# A minibinder against a Sulfolobaceae glycosyltransferase

The target was a glycosyltransferase from Sulfolobaceae, possibly a single domain of it.

Target sequence: MRVLLIAGKDDFNEDVSKVTGIGRYVREVYEGLKKQIDVEAYPLFDYSSIFSSVNSMIKGIFHDYSGYDIIHLLSPKPFFPLRKGKAKWITTVHDLFFLKYKESKPSPFMQKIYLKSMLSSDALIVVSSLIKEDVEKLGYKKKIL

Starting binder sequence: SEDETDEERRRRIARGKRELVREVADEADRQGVEDDVEFFRMLRAATYRKAREAGVDDSELDN

Here is the predicted structure of the unmutated complex.
Amino acid sequence: MRVLLIAGKDDFNEDVSKVTGIGRYVREVYEGLKKQIDVEAYPLFDYSSIFSSVNSMIKGIFHDYSGYDIIHLLSPKPFFPLRKGKAKWITTVHDLFFLKYKESKPSPFMQKIYLKSMLSSDALIVVSSLIKEDVEKLGYKKKIL
Amino acid sequence: SEDETDEERRRRIARGKRELVREVADEADRQGVEDDVEFFRMLRAATYRKAREAGVDDSELDN
Repeated sequence: MRVLLIAGKDDFNEDVSKVTGIGRYVREVYEGLKKQIDVEAYPLFDYSSIFSSVNSMIKGIFHDYSGYDIIHLLSPKPFFPLRKGKAKWITTVHDLFFLKYKESKPSPFMQKIYLKSMLSSDALIVVSSLIKEDVEKLGYKKKIL
Repeated sequence: SEDETDEERRRRIARGKRELVREVADEADRQGVEDDVEFFRMLRAATYRKAREAGVDDSELDN
């Protein structure tokens, strides 16, 4: 089984005491899985500048994922893989802040993109029954793990 | 040269990203582009053009 873990650059290289739940989750998943299976890290999303942020979305679209059994997006992102092949696309949803909080959310156009991406996932991992209900109300009809 | 907090930086980047995407969306609308793949190709081209105008090395965008 070949697994590709997809997250932000800061999520994989965060050695300092950054107390973010997503960064800690990414590190725990990667370190735990690499001892058991063939897992690779893809630090796709680079938020260091406006241009790198947009380019990250574009790189994610055109990258070839067909060599993997699972591509695991570790939080909701504007992710639209064109060359997935047989790979199963799983997204972990810690929260829906990209839809709910003005301070944390993207523009209305970008919110639509985030939502379209999440709803296109082959499966979702949700962290609570409240998140499960929310994604179902948003129209997600595939497998929730 | 100002000492920007992480939150301020994220907001500035989010605002700039929103403006760039909106500009490309407006141009795609004027051209009658409705295909998502073609839209993202336009977005890529606009992103590289604006990065070069700002002095960013193309190699930073190809990583």

Nothing was measured in the lab: the structures were computed, and each effect was judged from a prediction of the interface.

## Round 1: T47A + N63D

The T47A + N63D substitutions enhanced predicted affinity for the target. The starting binder had no reliable placement, whereas this variant settled onto the target. A47, in the binder's second helix, lay against target F51 and V54, a nonpolar patch suited to a methyl group. At the binder's C-terminus, D63 formed a salt bridge with target K59, which neutral asparagine could not offer. Either mutation could have been responsible, and both were carried forward in what became the current lead.

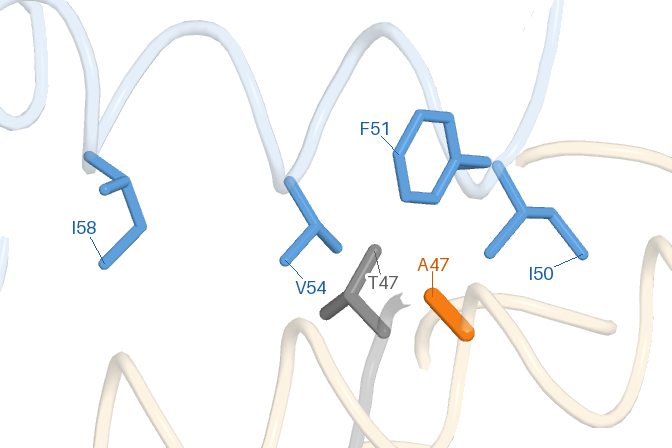
T47A near target I50, F51, V54 and I58, with the old side chain in gray, the new one in orange and target residues in blue. Only one of the repeated predictions is pictured each time, with dashes for its possible hydrogen bonds; only those that persist from model to model count as bonds in the text.

## Round 2: R18I + L43F

Basically, R18I + L43F pushed predicted binding downward. In the current lead, R18 in the binder's first helix hydrogen-bonded to the backbone of target E103 and touched target S107, while L43 in the second helix rested on target V54. The variant could not be placed with confidence. Isoleucine cannot make that side-chain hydrogen bond, and phenylalanine needs more room than leucine, so either could have done harm. Neither was kept.

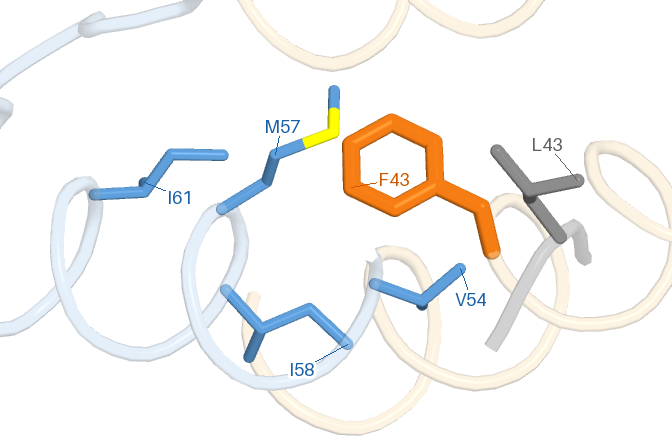
L43F beside target V54, M57, I58 and I61.

## Round 3: R44Y

The R44Y variant's engagement with the target likely remained steady, according to the prediction. Its position on the target, however, changed. R44, in the binder's second helix, had lain across target F51 and I58 and hydrogen-bonded to target N55. Y44 instead sat against target L33, I37 and H72, with a hydrogen bond to the histidine. The tie therefore compared different binding modes and did not show that tyrosine could do arginine's job. The current lead stayed.

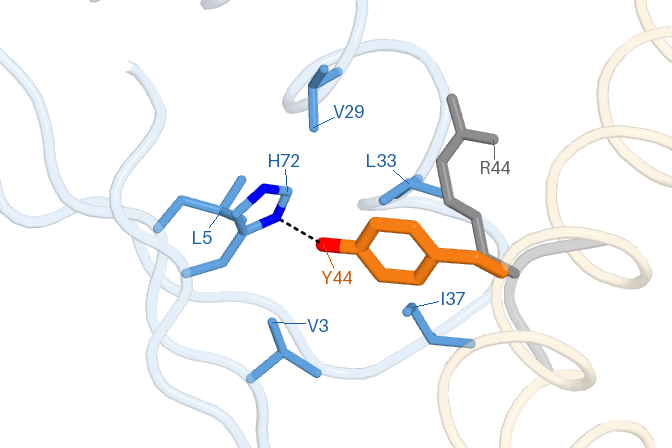
R44Y, with the old binder laid onto the new pose, near target L33, I37 and H72.

## Round 4: R44K + L61F

With R44K + L61F, the binder was predicted to grip the target far worse. No dependable pose remained. Lysine kept the positive charge at position 44 but lacked the guanidinium group with which arginine reached target N55. L61, in the binder's third helix, had touched target F51, as had R44, so both mutations altered the surroundings of the same ring. This round could not divide the blame, and the pair was dropped.

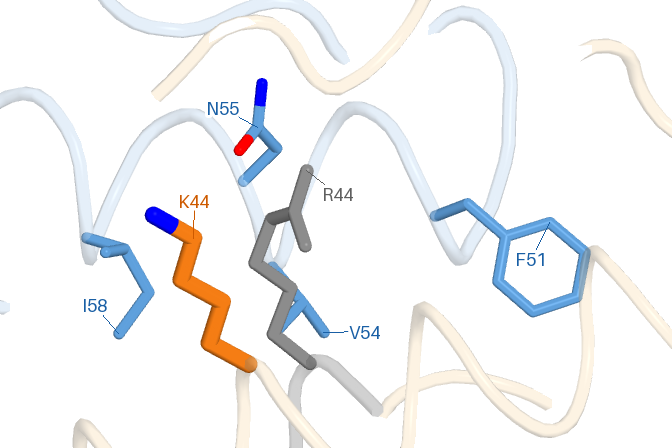
R44K beside target F51, V54, N55 and I58.

## Round 5: R44K

The R44K substitution alone reduced predicted affinity for the target. The binder again lacked a clear placement. Charge was evidently not enough: this site probably favored arginine's reach and flat, hydrogen-bonding tip for spanning target F51, N55 and I58. The loss was smaller than in round 4, suggesting that L61F had added a cost of its own there. R44 was retained.

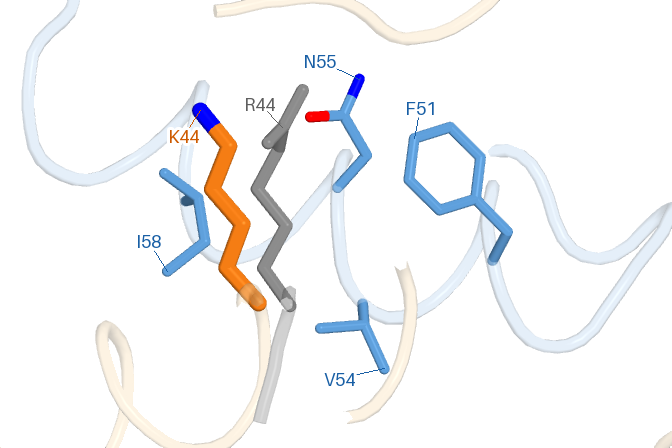
R44K on its own, with target F51, V54, N55 and I58.

## Round 6: K17E

Basically, K17E pushed predicted binding sharply upward. K17, in the binder's first helix, had touched and hydrogen-bonded to target S53. E17 kept that bond, lay against target V54 and M57, and formed a salt bridge with target K77. Reversing the charge probably turned an unfavorable approach between lysines into an attraction.

The pose shifted as well. Binder E7 reached target T20 and the backbone of G21, and binder R10 paired with target D11. Binder R18 left target S107, and binder V21 left target F109. This variant became the current lead.

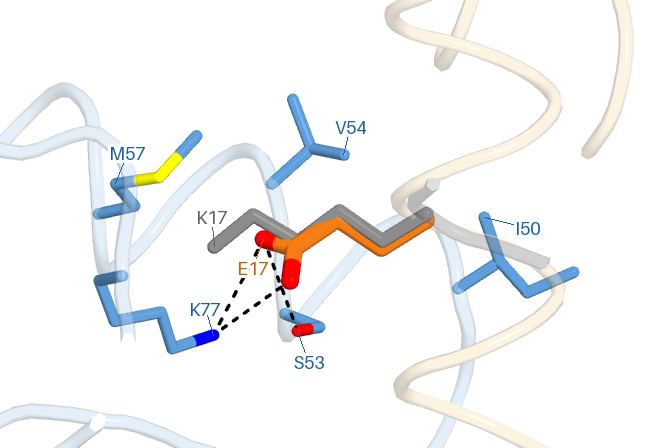
K17E, with the old binder laid onto the new pose, among target I50, S53, V54, M57 and K77.

## Round 7: D36E + R44D

The D36E + R44D variant's engagement with the target likely faded a great deal, going by the prediction. D36, in the binder's second helix, had rested near target F80 and formed salt bridges with target K112 and K116. R44 had contacted target N55 and I58. The variant had no convincing pose. Glutamate preserved the charge at 36 but moved it farther out, while aspartate at 44 both shortened the side chain and reversed its charge. The result with R44K made the latter a plausible cause, but neither mutation was isolated, and neither was kept.

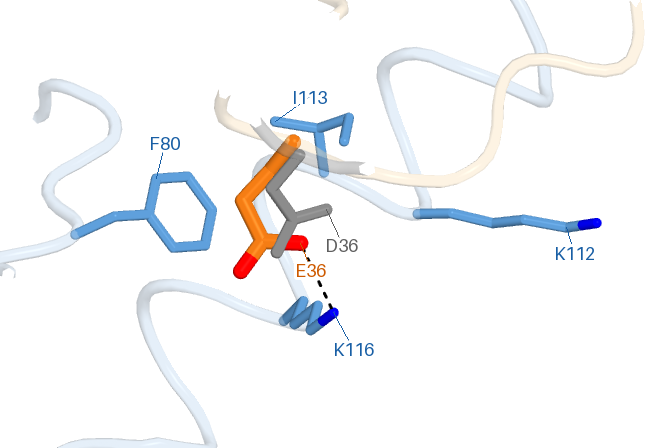
D36E beside target F80, K112, I113 and K116.

## Round 8: E34Y + L43F

With E34Y + L43F, the binder was predicted to grip the target much worse. E34, in the loop between the binder's first two helices, had hydrogen-bonded through its backbone to target K112, which Y34 only grazed. F43 kept leucine's contacts with target V54 and I58 and added M57.

Elsewhere, binder R18 gained target Y101 and Y114, but hydrogen bonds were lost from binder R10 to target T20, from binder D26 to target S107, and from binder D29 to the target F109 backbone. The larger rings may have changed how the helices sat, at a cost that extra nonpolar contact did not repay. Both mutations were discarded.

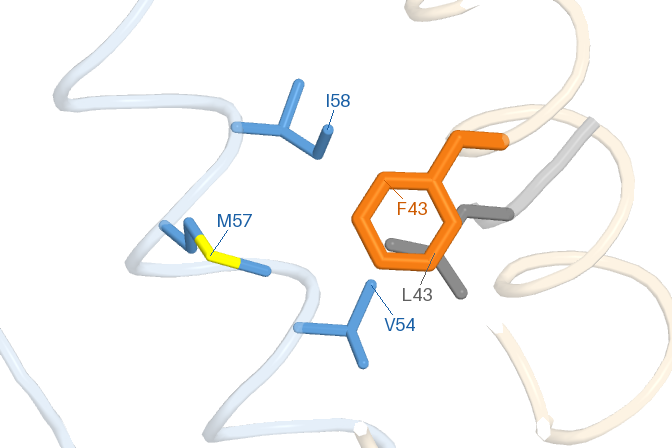
L43F against target V54, M57 and I58.

## Round 9: I13L

The I13L substitution greatly reduced predicted affinity for the target. I13, in the binder's first helix, had nestled against target Y47, S49 and I50, and with leucine the binder no longer docked reliably. The two residues are equally large and similarly hydrophobic, but isoleucine branches closer to the backbone. The site therefore appeared to select for shape, and I13 stayed.

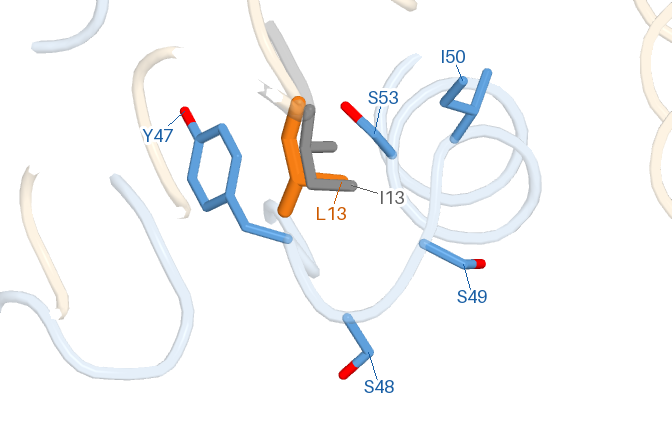
I13L, with the variant laid onto the earlier design's pose, near target Y47, S48, S49, I50 and S53.

## Round 10: E34L

Basically, E34L pushed predicted binding steeply downward. The binder loop lost its backbone hydrogen bond to target K112, and L34 made no lasting contact. Binder R22 gained a bond to the target K105 backbone, which did not compensate.

Leucine has the same backbone groups as glutamate, so the contacts alone did not explain the loss. Glutamate may have helped hold the loop in place or favored the nearby positive charge, which would also fit the bond's disappearance with Y34. E34 was retained.

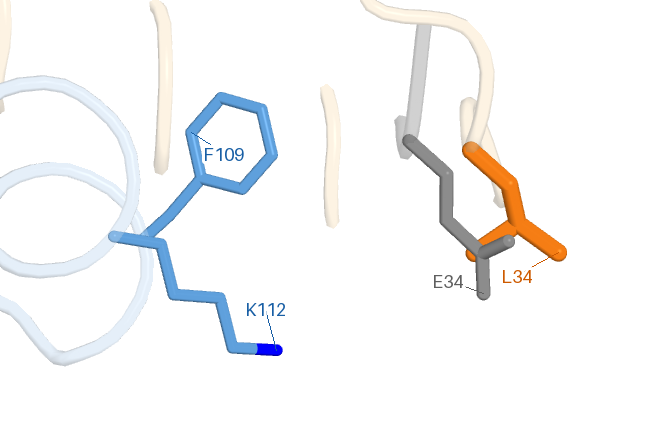
E34L near target F109 and K112.

## Round 11: L43A

The L43A variant's engagement with the target likely faded severely in the prediction. L43 had covered target V54 and I58, and trimming it to a methyl group left the binder without a settled pose. Alanine was probably too short to bury this hydrophobic surface. Phenylalanine had also fared poorly, though only alongside other mutations, so leucine remained the best-supported choice.

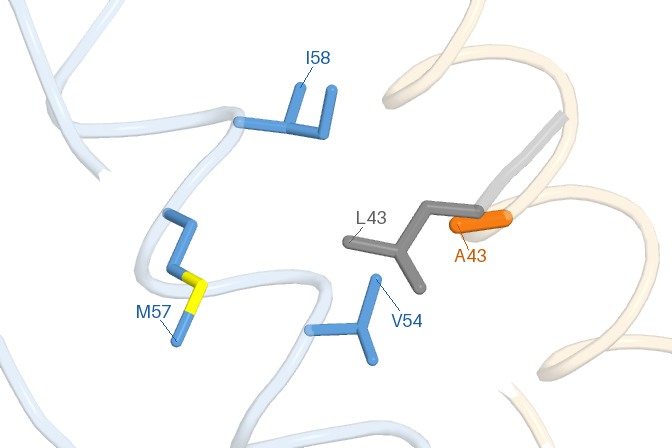
L43A facing target V54, M57 and I58.

## Round 12: E17S + D29N

With E17S + D29N, the binder was predicted to grip the target far worse. Its placement became uncertain. Both mutations removed a negative charge from the binder's first helix. Serine could not reproduce E17's salt bridge to target K77. D29 had hydrogen-bonded to target S107 and the backbone of F109, and asparagine would replace one of its accepting oxygens with a donor group. The result agreed with round 6 on the value of E17, but did not isolate either mutation. The current lead was unchanged.

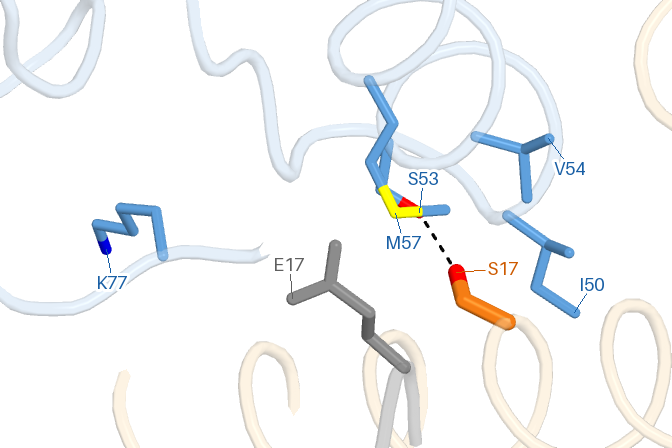
E17S among target I50, S53, V54, M57 and K77.

## Round 13: E7K

The E7K substitution strongly reduced predicted affinity for the target. E7, early in the binder's first helix, had touched target T20 and hydrogen-bonded to the backbone of target G21. K7 found no stable partner, probably because lysine cannot accept a hydrogen bond from a backbone amide. The disturbance spread along the helix: binder R10, D26 and A28 lost their contacts with target T20, S107 and F109, respectively. E7 stayed.

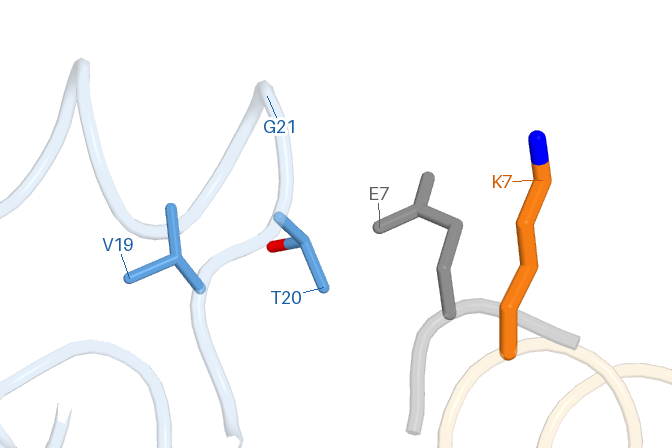
E7K beside target V19, T20 and G21.

## Round 14: A47T + D57P

Basically, A47T + D57P pushed predicted binding upward. Restoring the original threonine at 47 preserved the contacts with target F51 and V54, showing that alanine was not required there. Position 57, in the loop before the binder's third helix, made no persistent target contact as either aspartate or proline.

Binder D6 gained target V19, binder L20 gained target V54, and binder Y48 traded its contact with target F51 for a hydrogen bond to target N55. Binder R10 lost its bond to target T20, and binder A28 left target F109. Proline may have stiffened the loop, or threonine may have filled its site better, but the two were not tested apart. Both entered the current lead.

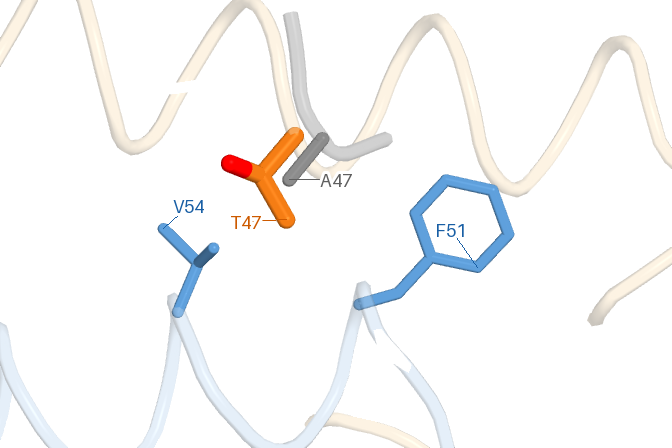
A47T against target F51 and V54.

## Round 15: R10A + R22Q

The R10A + R22Q variant's engagement with the target likely faded, as modelled. Both arginines lay in the binder's first helix. R10 had formed a salt bridge with target D11 and leaned on target Y47, whereas A10 held no contact. R22 had hydrogen-bonded to target S104 and the K105 backbone and touched target M110. The shorter, neutral Q22 only brushed target S107 and P108.

The pose shifted, and binder D6 and E7 lost their hold on target V19, T20 and G21. New contacts from binder R18 to target P106 and from the binder L61 backbone to target K59 did not make up the difference. Losing either long, charged side chain could have loosened the helix, and both arginines were kept.

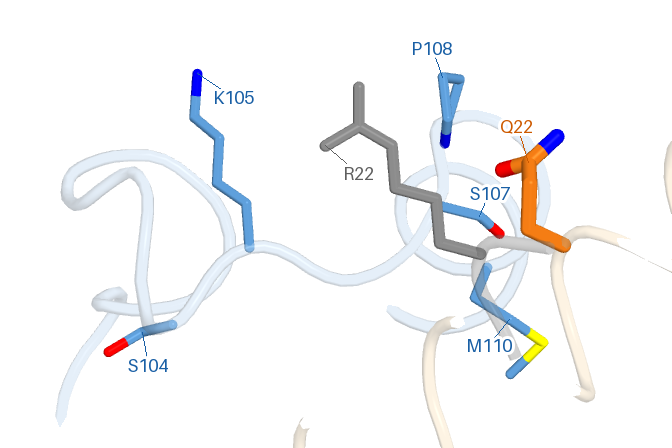
R22Q near target S104, K105, S107, P108 and M110.

## Round 16: F39W

With F39W, the binder was predicted to grip the target worse. F39, in the binder's second helix, had fitted against target F109 and I113, but W39 reached only F109. Neighboring binder F40 also lost target I113, and binder Y48 lost its bond to target N55, although binder L20 gained target F51. The larger indole ring probably held this part of the helix away from target I113. F39 was retained.

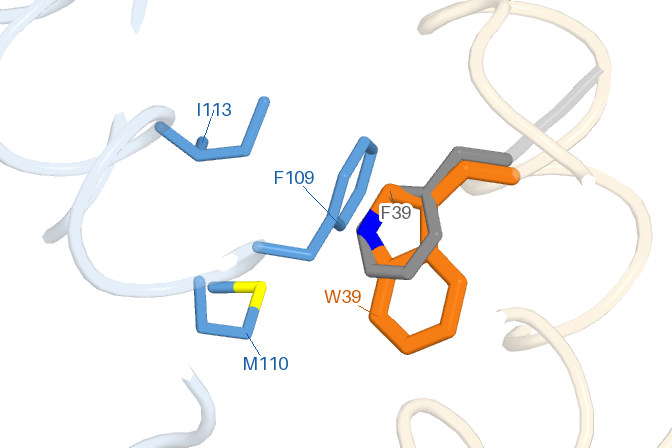
F39W beside target F109, M110 and I113.

## The resulting design

The best design overall came from round 14. It differed from the start by K17E + D57P + N63D, had a confidently modelled interface, and was predicted to bind far better.

Final binder sequence: SEDETDEERRRRIARGERELVREVADEADRQGVEDDVEFFRMLRAATYRKAREAGVPDSELDD

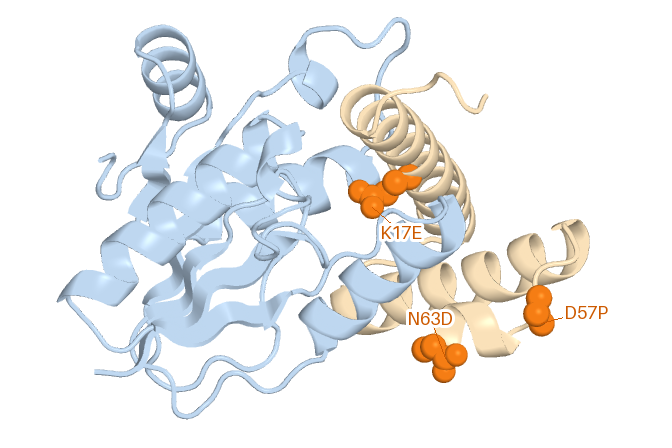
The whole final complex, with the target in pale blue, the binder in pale orange and side chains that differ from the start as orange spheres.

## What this target wants from a binder

The predictions favored a closely fitted hydrophobic core. Binder L43 and R44 covered target I58, binder L20, L43 and T47 met target V54, and binder T47, A51 and L61 helped surround target F51. Binder F39 and F40 met target I113, with F40 also reaching target I61, F62 and F80, while binder I13 fitted against target Y47 and I50. Single mutations supported isoleucine at 13, phenylalanine at 39, leucine at 43 and arginine at 44. Either alanine or threonine could sit at 47.

Around that core, the predictions favored well-placed charges. The clearest cases were binder E17 facing target K77, binder E7 at the target G21 backbone, and binder E34 in the loop by target K112. Binder R10 at target D11, R22 at target S104, D29 at target S107, and D36 at target K112 and K116 also carried the modelled interface, but were changed only in pairs. Binder P57 and D63 arrived in favorable pairs, though neither was part of the final interface.

The predictions argued against lysine at binder positions 7, 17 and 44, leucine at 13 and 34, alanine at 43 and tryptophan at 39. Even apparently conservative swaps were costly, so they favored matching the shape and reach of each side chain as well as its charge or hydrophobicity.